The target is the large ribosomal subunit protein uL24 from Gammaproteobacteria.

Target sequence: MRKIRQEDQVIVIAGRDKGKRGEVVRVLDDDRLVVAGVNLVKKHQRANPQANQQGGILEREAPIHVSNVAIYNEESDRPDRVGIRVEDGRRVRYFKSDGSLVDGE

Starting nanobody, numbered sequentially along the chain: DVQLVESGGGLVHPGGSLRLSCAASGRSISRYTVGWFRQAPGKDREFVAAIIRSDGSTYYADSVQGRFTISRDNDKNSVYLQMNSLKPEDTAVYYCAATLLSGRALLEEDYDYWGRGTQVTVSS

All structures and binding effects here are computed, and none has been measured.

Do L107Y and Y113E, both in CDR3, impair the starting nanobody's binding?

Prediction: Yes, severely. In the template, the best design so far, L107 rests against target Q45 and Y113 hydrogen-bonds to target Q6 and E7. The variant has no reliable docked position. Glutamate might repel target E7, but the two changes are not separated here.

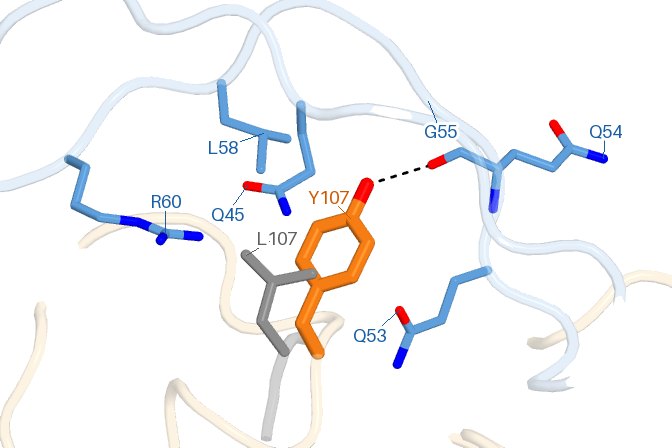
L107Y near target Q45, Q53 and R60, with the old side chain gray, the new one orange and target residues blue. Here and below, any dashes link polar atoms that lie close in one sampled model; a bond that most other predictions lack is treated as absent in the text.

Explain whether R53N, in CDR2, gains or loses affinity relative to the template.

Prediction: Neither; affinity is about the same. The salt bridge to target E23 disappears, but the binder shifts and its R27 pairs with E23, perhaps compensating. The template keeps R53.

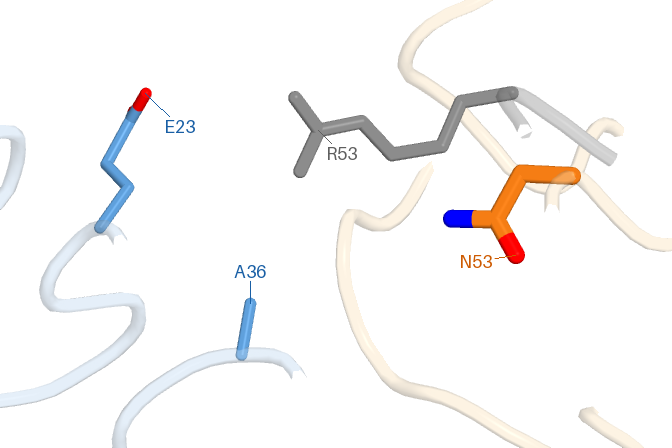
R53N beside target E23 and A36.

Before I order Y111N, in CDR3, tell me: does it hurt binding?

Prediction: Yes, binding suffers. Y111 only grazes target R26, yet the variant cannot be placed with confidence. So faint a contact does not explain the loss; the ring may support the loop's shape.

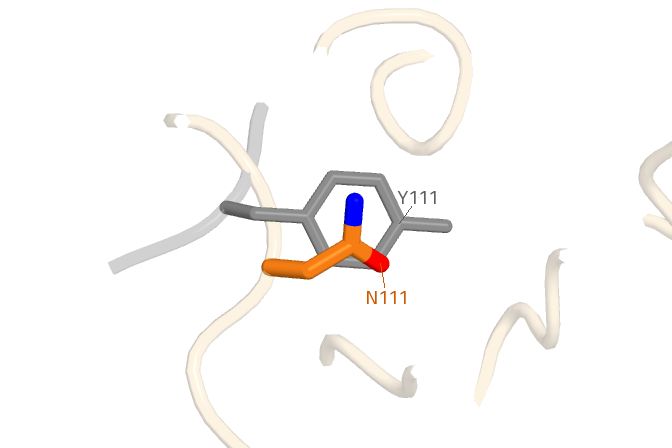
Y111N, with no target residue near enough to draw.

Could L100F, in CDR3, give the binder a tighter hold?

Prediction: No, a much looser one. L100 nestles against target E7 and V25, and phenylalanine leaves no dependable binding arrangement. The rigid ring may be too bulky for this spot.

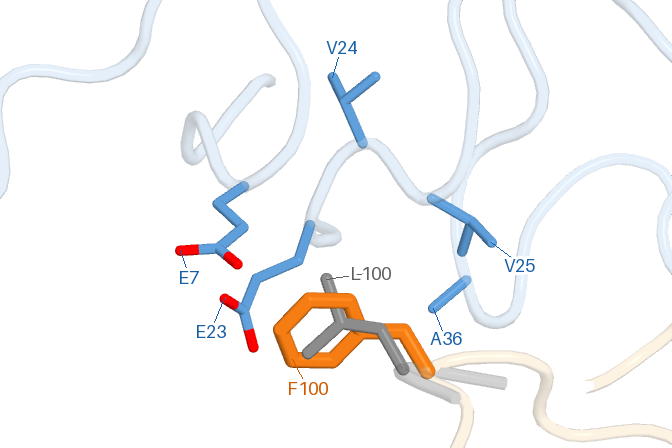
L100F among target E7, E23 and V25.

Rate D112S, in CDR3: helps, hurts, or neutral?

Prediction: Roughly neutral. D112 lies against target R26 and forms a salt bridge with it, whereas serine just brushes target Q6 and V25. Binder D110 also loses its backbone hydrogen bond to R26. These contacts seem dispensable, though the template stays as it is.

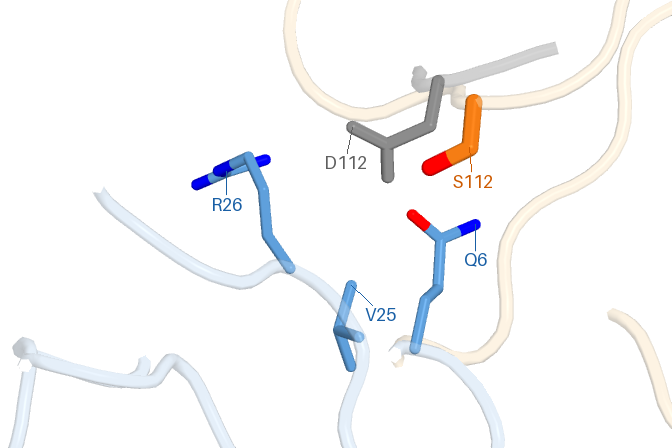
D112S near target Q6, V25 and R26.

Do Y32L in CDR1 and L101N in CDR3 together impair binding?

Prediction: Yes, badly. Y32 hydrogen-bonds to target E7, and L101 sits against target V25 and E61. Leucine lacks the hydroxyl and asparagine offers little nonpolar surface, so either could explain why the variant finds no convincing fit.

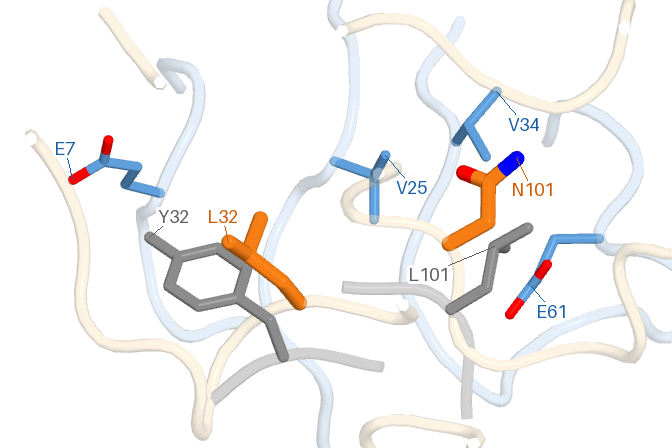
Y32L and L101N with target E7, V25, V34 and E61.

Does Y113I, in CDR3, gain or lose affinity?

Prediction: It loses a great deal. Isoleucine cannot make the tyrosine's hydrogen bonds to target Q6 and E7, and the docking becomes uncertain. Replacing Y113 is enough to do serious damage, so its ring, hydroxyl or both appear important.

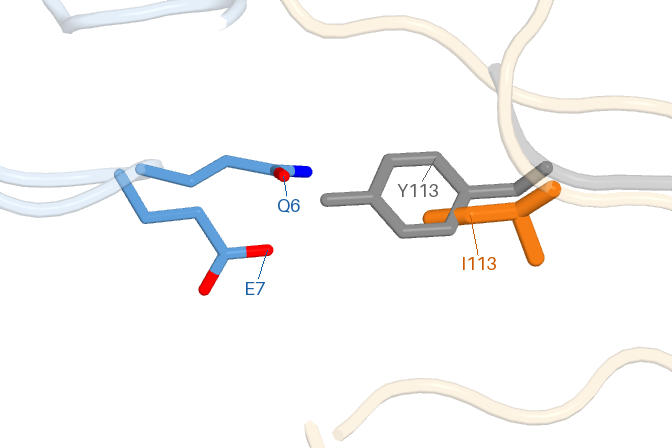
Y113I beside target Q6 and E7.

Before G103S, in CDR3, goes on the order sheet, does it hurt binding?

Prediction: No, it helps. Glycine has no lasting contact, while serine hydrogen-bonds to target E61. A small hydroxyl group seems well suited to this acidic neighbor. G103S joins the template.

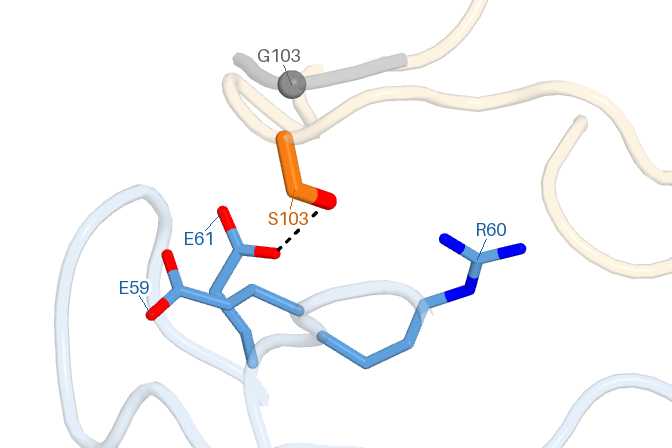
G103S alongside target E59, R60 and E61.

Could R27H in CDR1 with L100F in CDR3 tighten the hold?

Prediction: No, it loosens greatly, and no trustworthy complex emerges. Mostly uncharged histidine is a poor substitute in R27's salt bridge to target E7. However, L100F is already very harmful alone, so the effect of R27H is unknown.

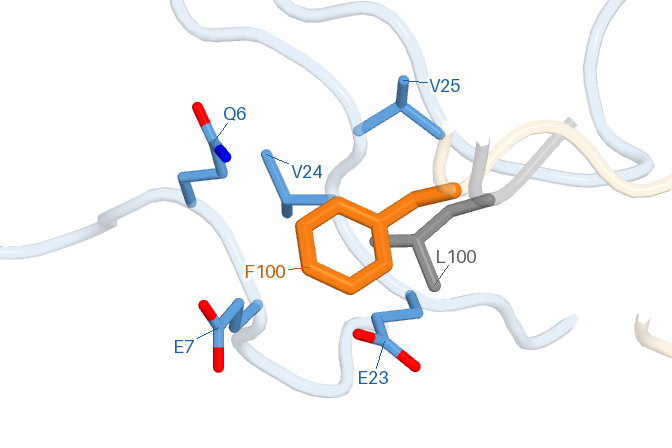
L100F with target Q6, E7, E23, V24 and V25.

How does L107V, in CDR3, rate: helpful, harmful, or neutral?

Prediction: Helpful. Valine retains leucine's contact with target Q45 and adds target Q53. Binder L101 and S103 now reach target R60, and S103 gains a backbone hydrogen bond to target E61. The shorter side chain may let the loop settle closer. L107V is carried forward.

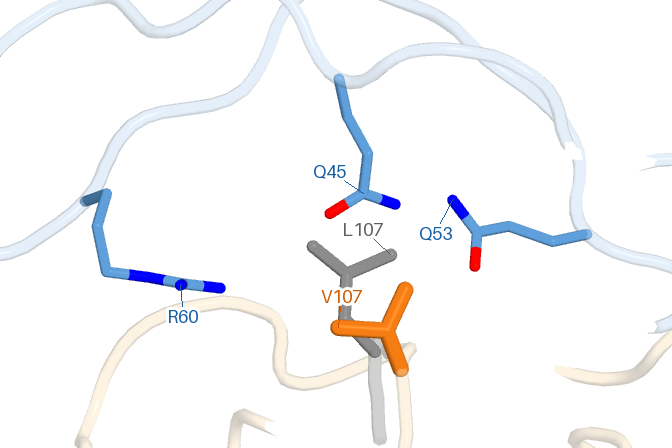
L107V near target Q45, Q53 and R60.

Does E109D, in CDR3, impair binding?

Prediction: No; binding is left essentially intact. Both residues make a backbone hydrogen bond to target R26, which is probably why side-chain length matters little. The template retains E109.

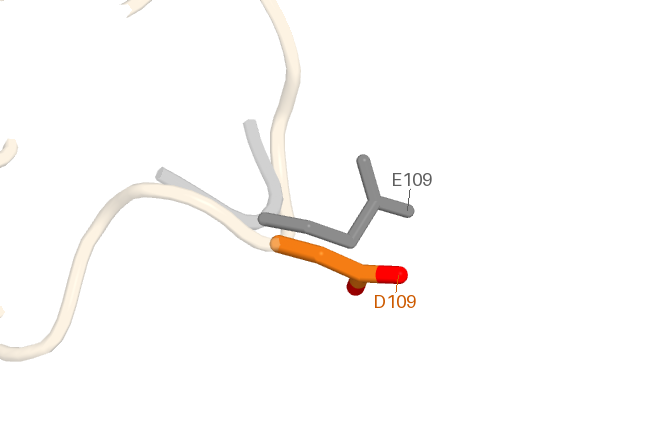
E109D, with no target residue within drawing range.

Explain whether R53K in CDR2 with L101F in CDR3 gains or loses affinity.

Prediction: It gains affinity. Lysine preserves the salt bridge to target E23. Phenylalanine covers target V25, R60 and E61 as leucine does, and extends to R26 and V34. Binder F47, A61 and D112 also gain contacts with target A51, N52 and Q6, respectively. The broader packing is a plausible cause, though neither change is tested alone. Both enter the template.

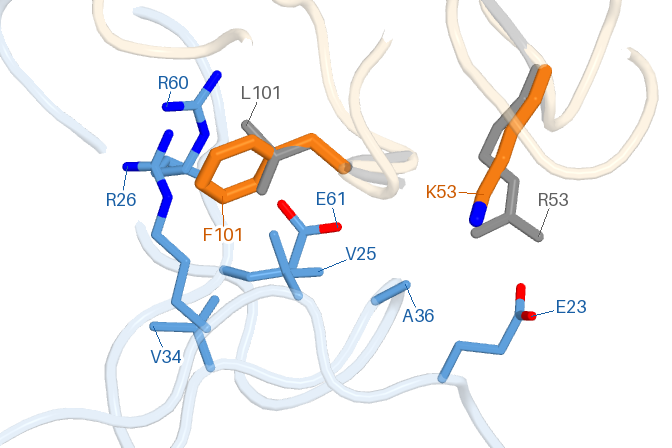
R53K and L101F with target E23, V25, R26, V34, R60 and E61.

Before I order F101L with S102T, both in CDR3, will binding suffer?

Prediction: Yes, heavily. Returning to leucine gives up contact with target R26, V34 and R60. Threonine keeps serine's packing on target A36 and backbone hydrogen bond to target E61, and adds another bond to E61, but binder S103 loses its backbone bond there. The result fits a preference for the ring at 101, although S102T may share the blame.

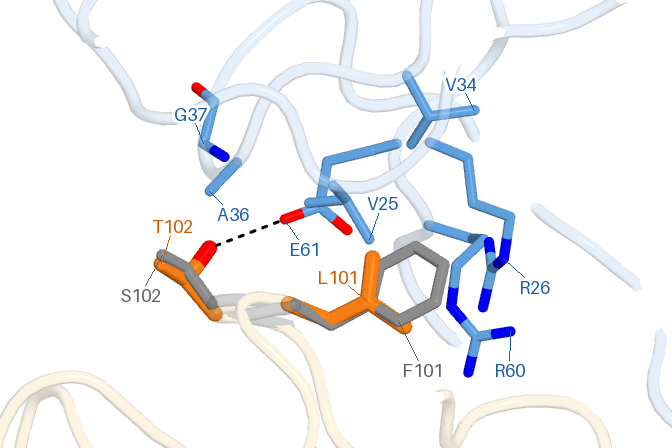
F101L and S102T among target V25, R26, V34, A36, R60 and E61.

Could L100N with A105V, both in CDR3, give a tighter hold?

Prediction: No, a far looser one, with no well-defined binding position. In the template, L100 lies against target E7, E23 and V25, while A105 scarcely meets target R60. Losing leucine's nonpolar packing is a likely cause, but an effect of valine cannot be excluded.

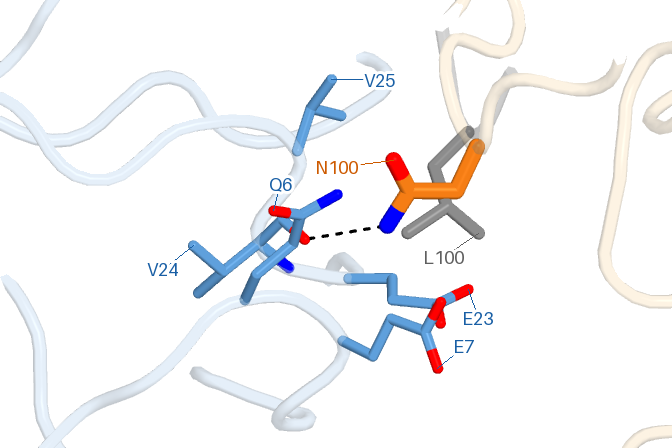
L100N near target E7, E23 and V25.

Rate Y32M in CDR1 with V107G in CDR3: helps, hurts, or neutral?

Prediction: Hurts, by a wide margin. Methionine loses the tyrosine's hydrogen bond and packing with target E7, and binder R31 loses its salt bridge to E7. Glycine only skims target Q53, where valine packs. Either change could account for the decline.

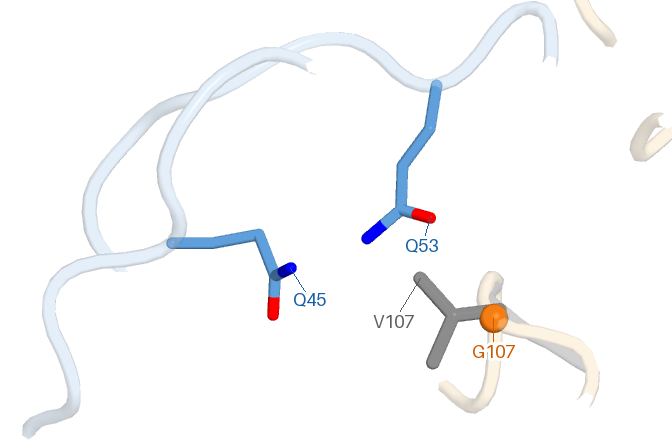
V107G beside target Q45 and Q53.

Does S102L, in CDR3, impair binding?

Prediction: Yes, binding is impaired. Leucine keeps the contact with target A36 and the backbone hydrogen bond to target E61, and even reaches target G37. However, binder L100 parts from target E23 and D112 from target Q6. The extra bulk may nudge the loop out of place.

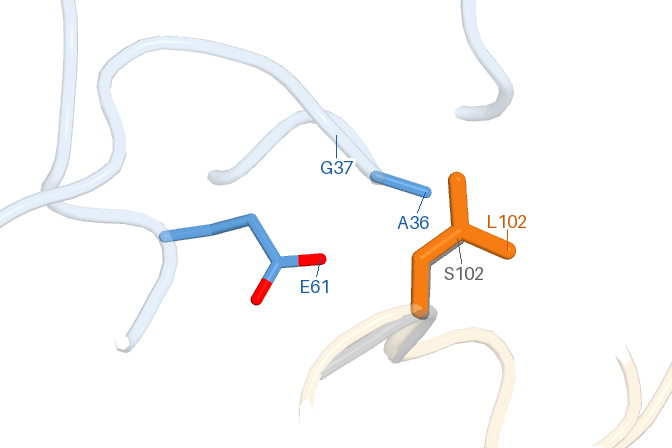
S102L near target A36, G37 and E61.

Does K53S, in CDR2, gain or lose affinity?

Prediction: It loses affinity. Serine drops the salt bridge to target E23, and although binder R27 pairs with E23, R31 lets go of target E7. Since R53N is tolerated in the starting design, the value of a charge here seems to depend on the replacement or the surrounding interface.

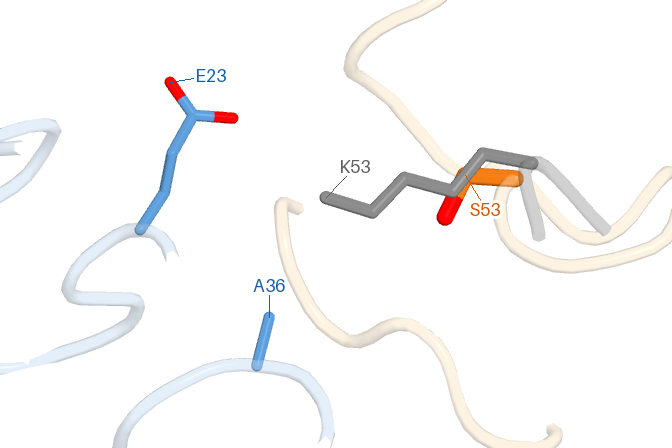
K53S beside target E23 and A36.

Before I order F101Y with S103N, both in CDR3, tell me: do they hurt binding?

Prediction: Yes, binding suffers. Tyrosine keeps most of phenylalanine's contacts but loses target R26. Asparagine still hydrogen-bonds to target R60 and E61, but lacks serine's backbone bond to E61. Framework contacts with target A51 and N52 also recede. Both side chains are larger and may fit less well, but their effects cannot be told apart.

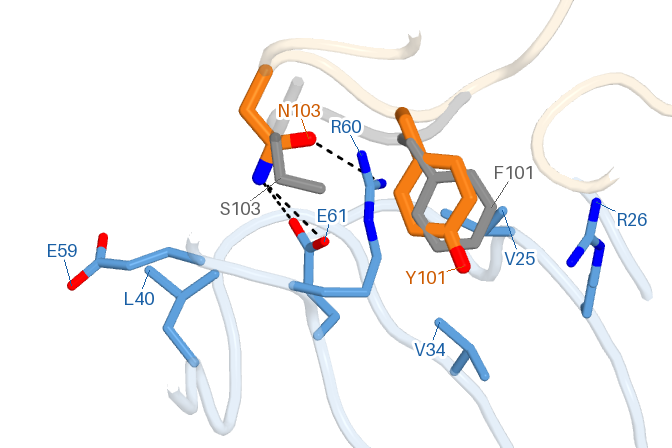
F101Y and S103N with target V25, R26, V34, R60 and E61.

The best design carries R53K, L101F, G103S and L107V. It is predicted to bind far better than the starting nanobody, with moderate confidence in the modelled interface.

Final sequence: DVQLVESGGGLVHPGGSLRLSCAASGRSISRYTVGWFRQAPGKDREFVAAIIKSDGSTYYADSVQGRFTISRDNDKNSVYLQMNSLKPEDTAVYYCAATLFSSRALVEEDYDYWGRGTQVTVSS

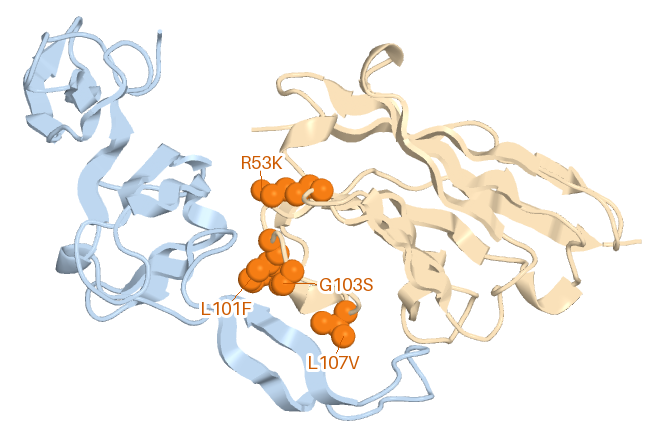
The whole final complex, with the target pale blue, the binder pale orange and side chains that differ from the start as orange spheres.

For this target, the predictions favor a CDR3 that fits closely against the strands bearing target V25, R26, V34, R60 and E61. That means leucine at binder position 100, phenylalanine at 101, a small residue at 102, serine at 103 to hydrogen-bond with R60 and E61, and a compact valine at 107 against target Q53. The acidic target residues E7 and E23 are met by binder R27, R31 and K53, with Y32 and Y113 hydrogen-bonding to E7. The framework adds contacts with target A51, N52 and Q54. Support for R27, Y32 and F101 comes from paired changes, and R31 is untested.

Binder positions 109 and 112 tolerate the changes tried. The predictions argue against a ring at 100, a bulky side chain at 102, serine at 53, and replacing the tyrosine at 113 or at 111, even though Y111 hardly meets the target.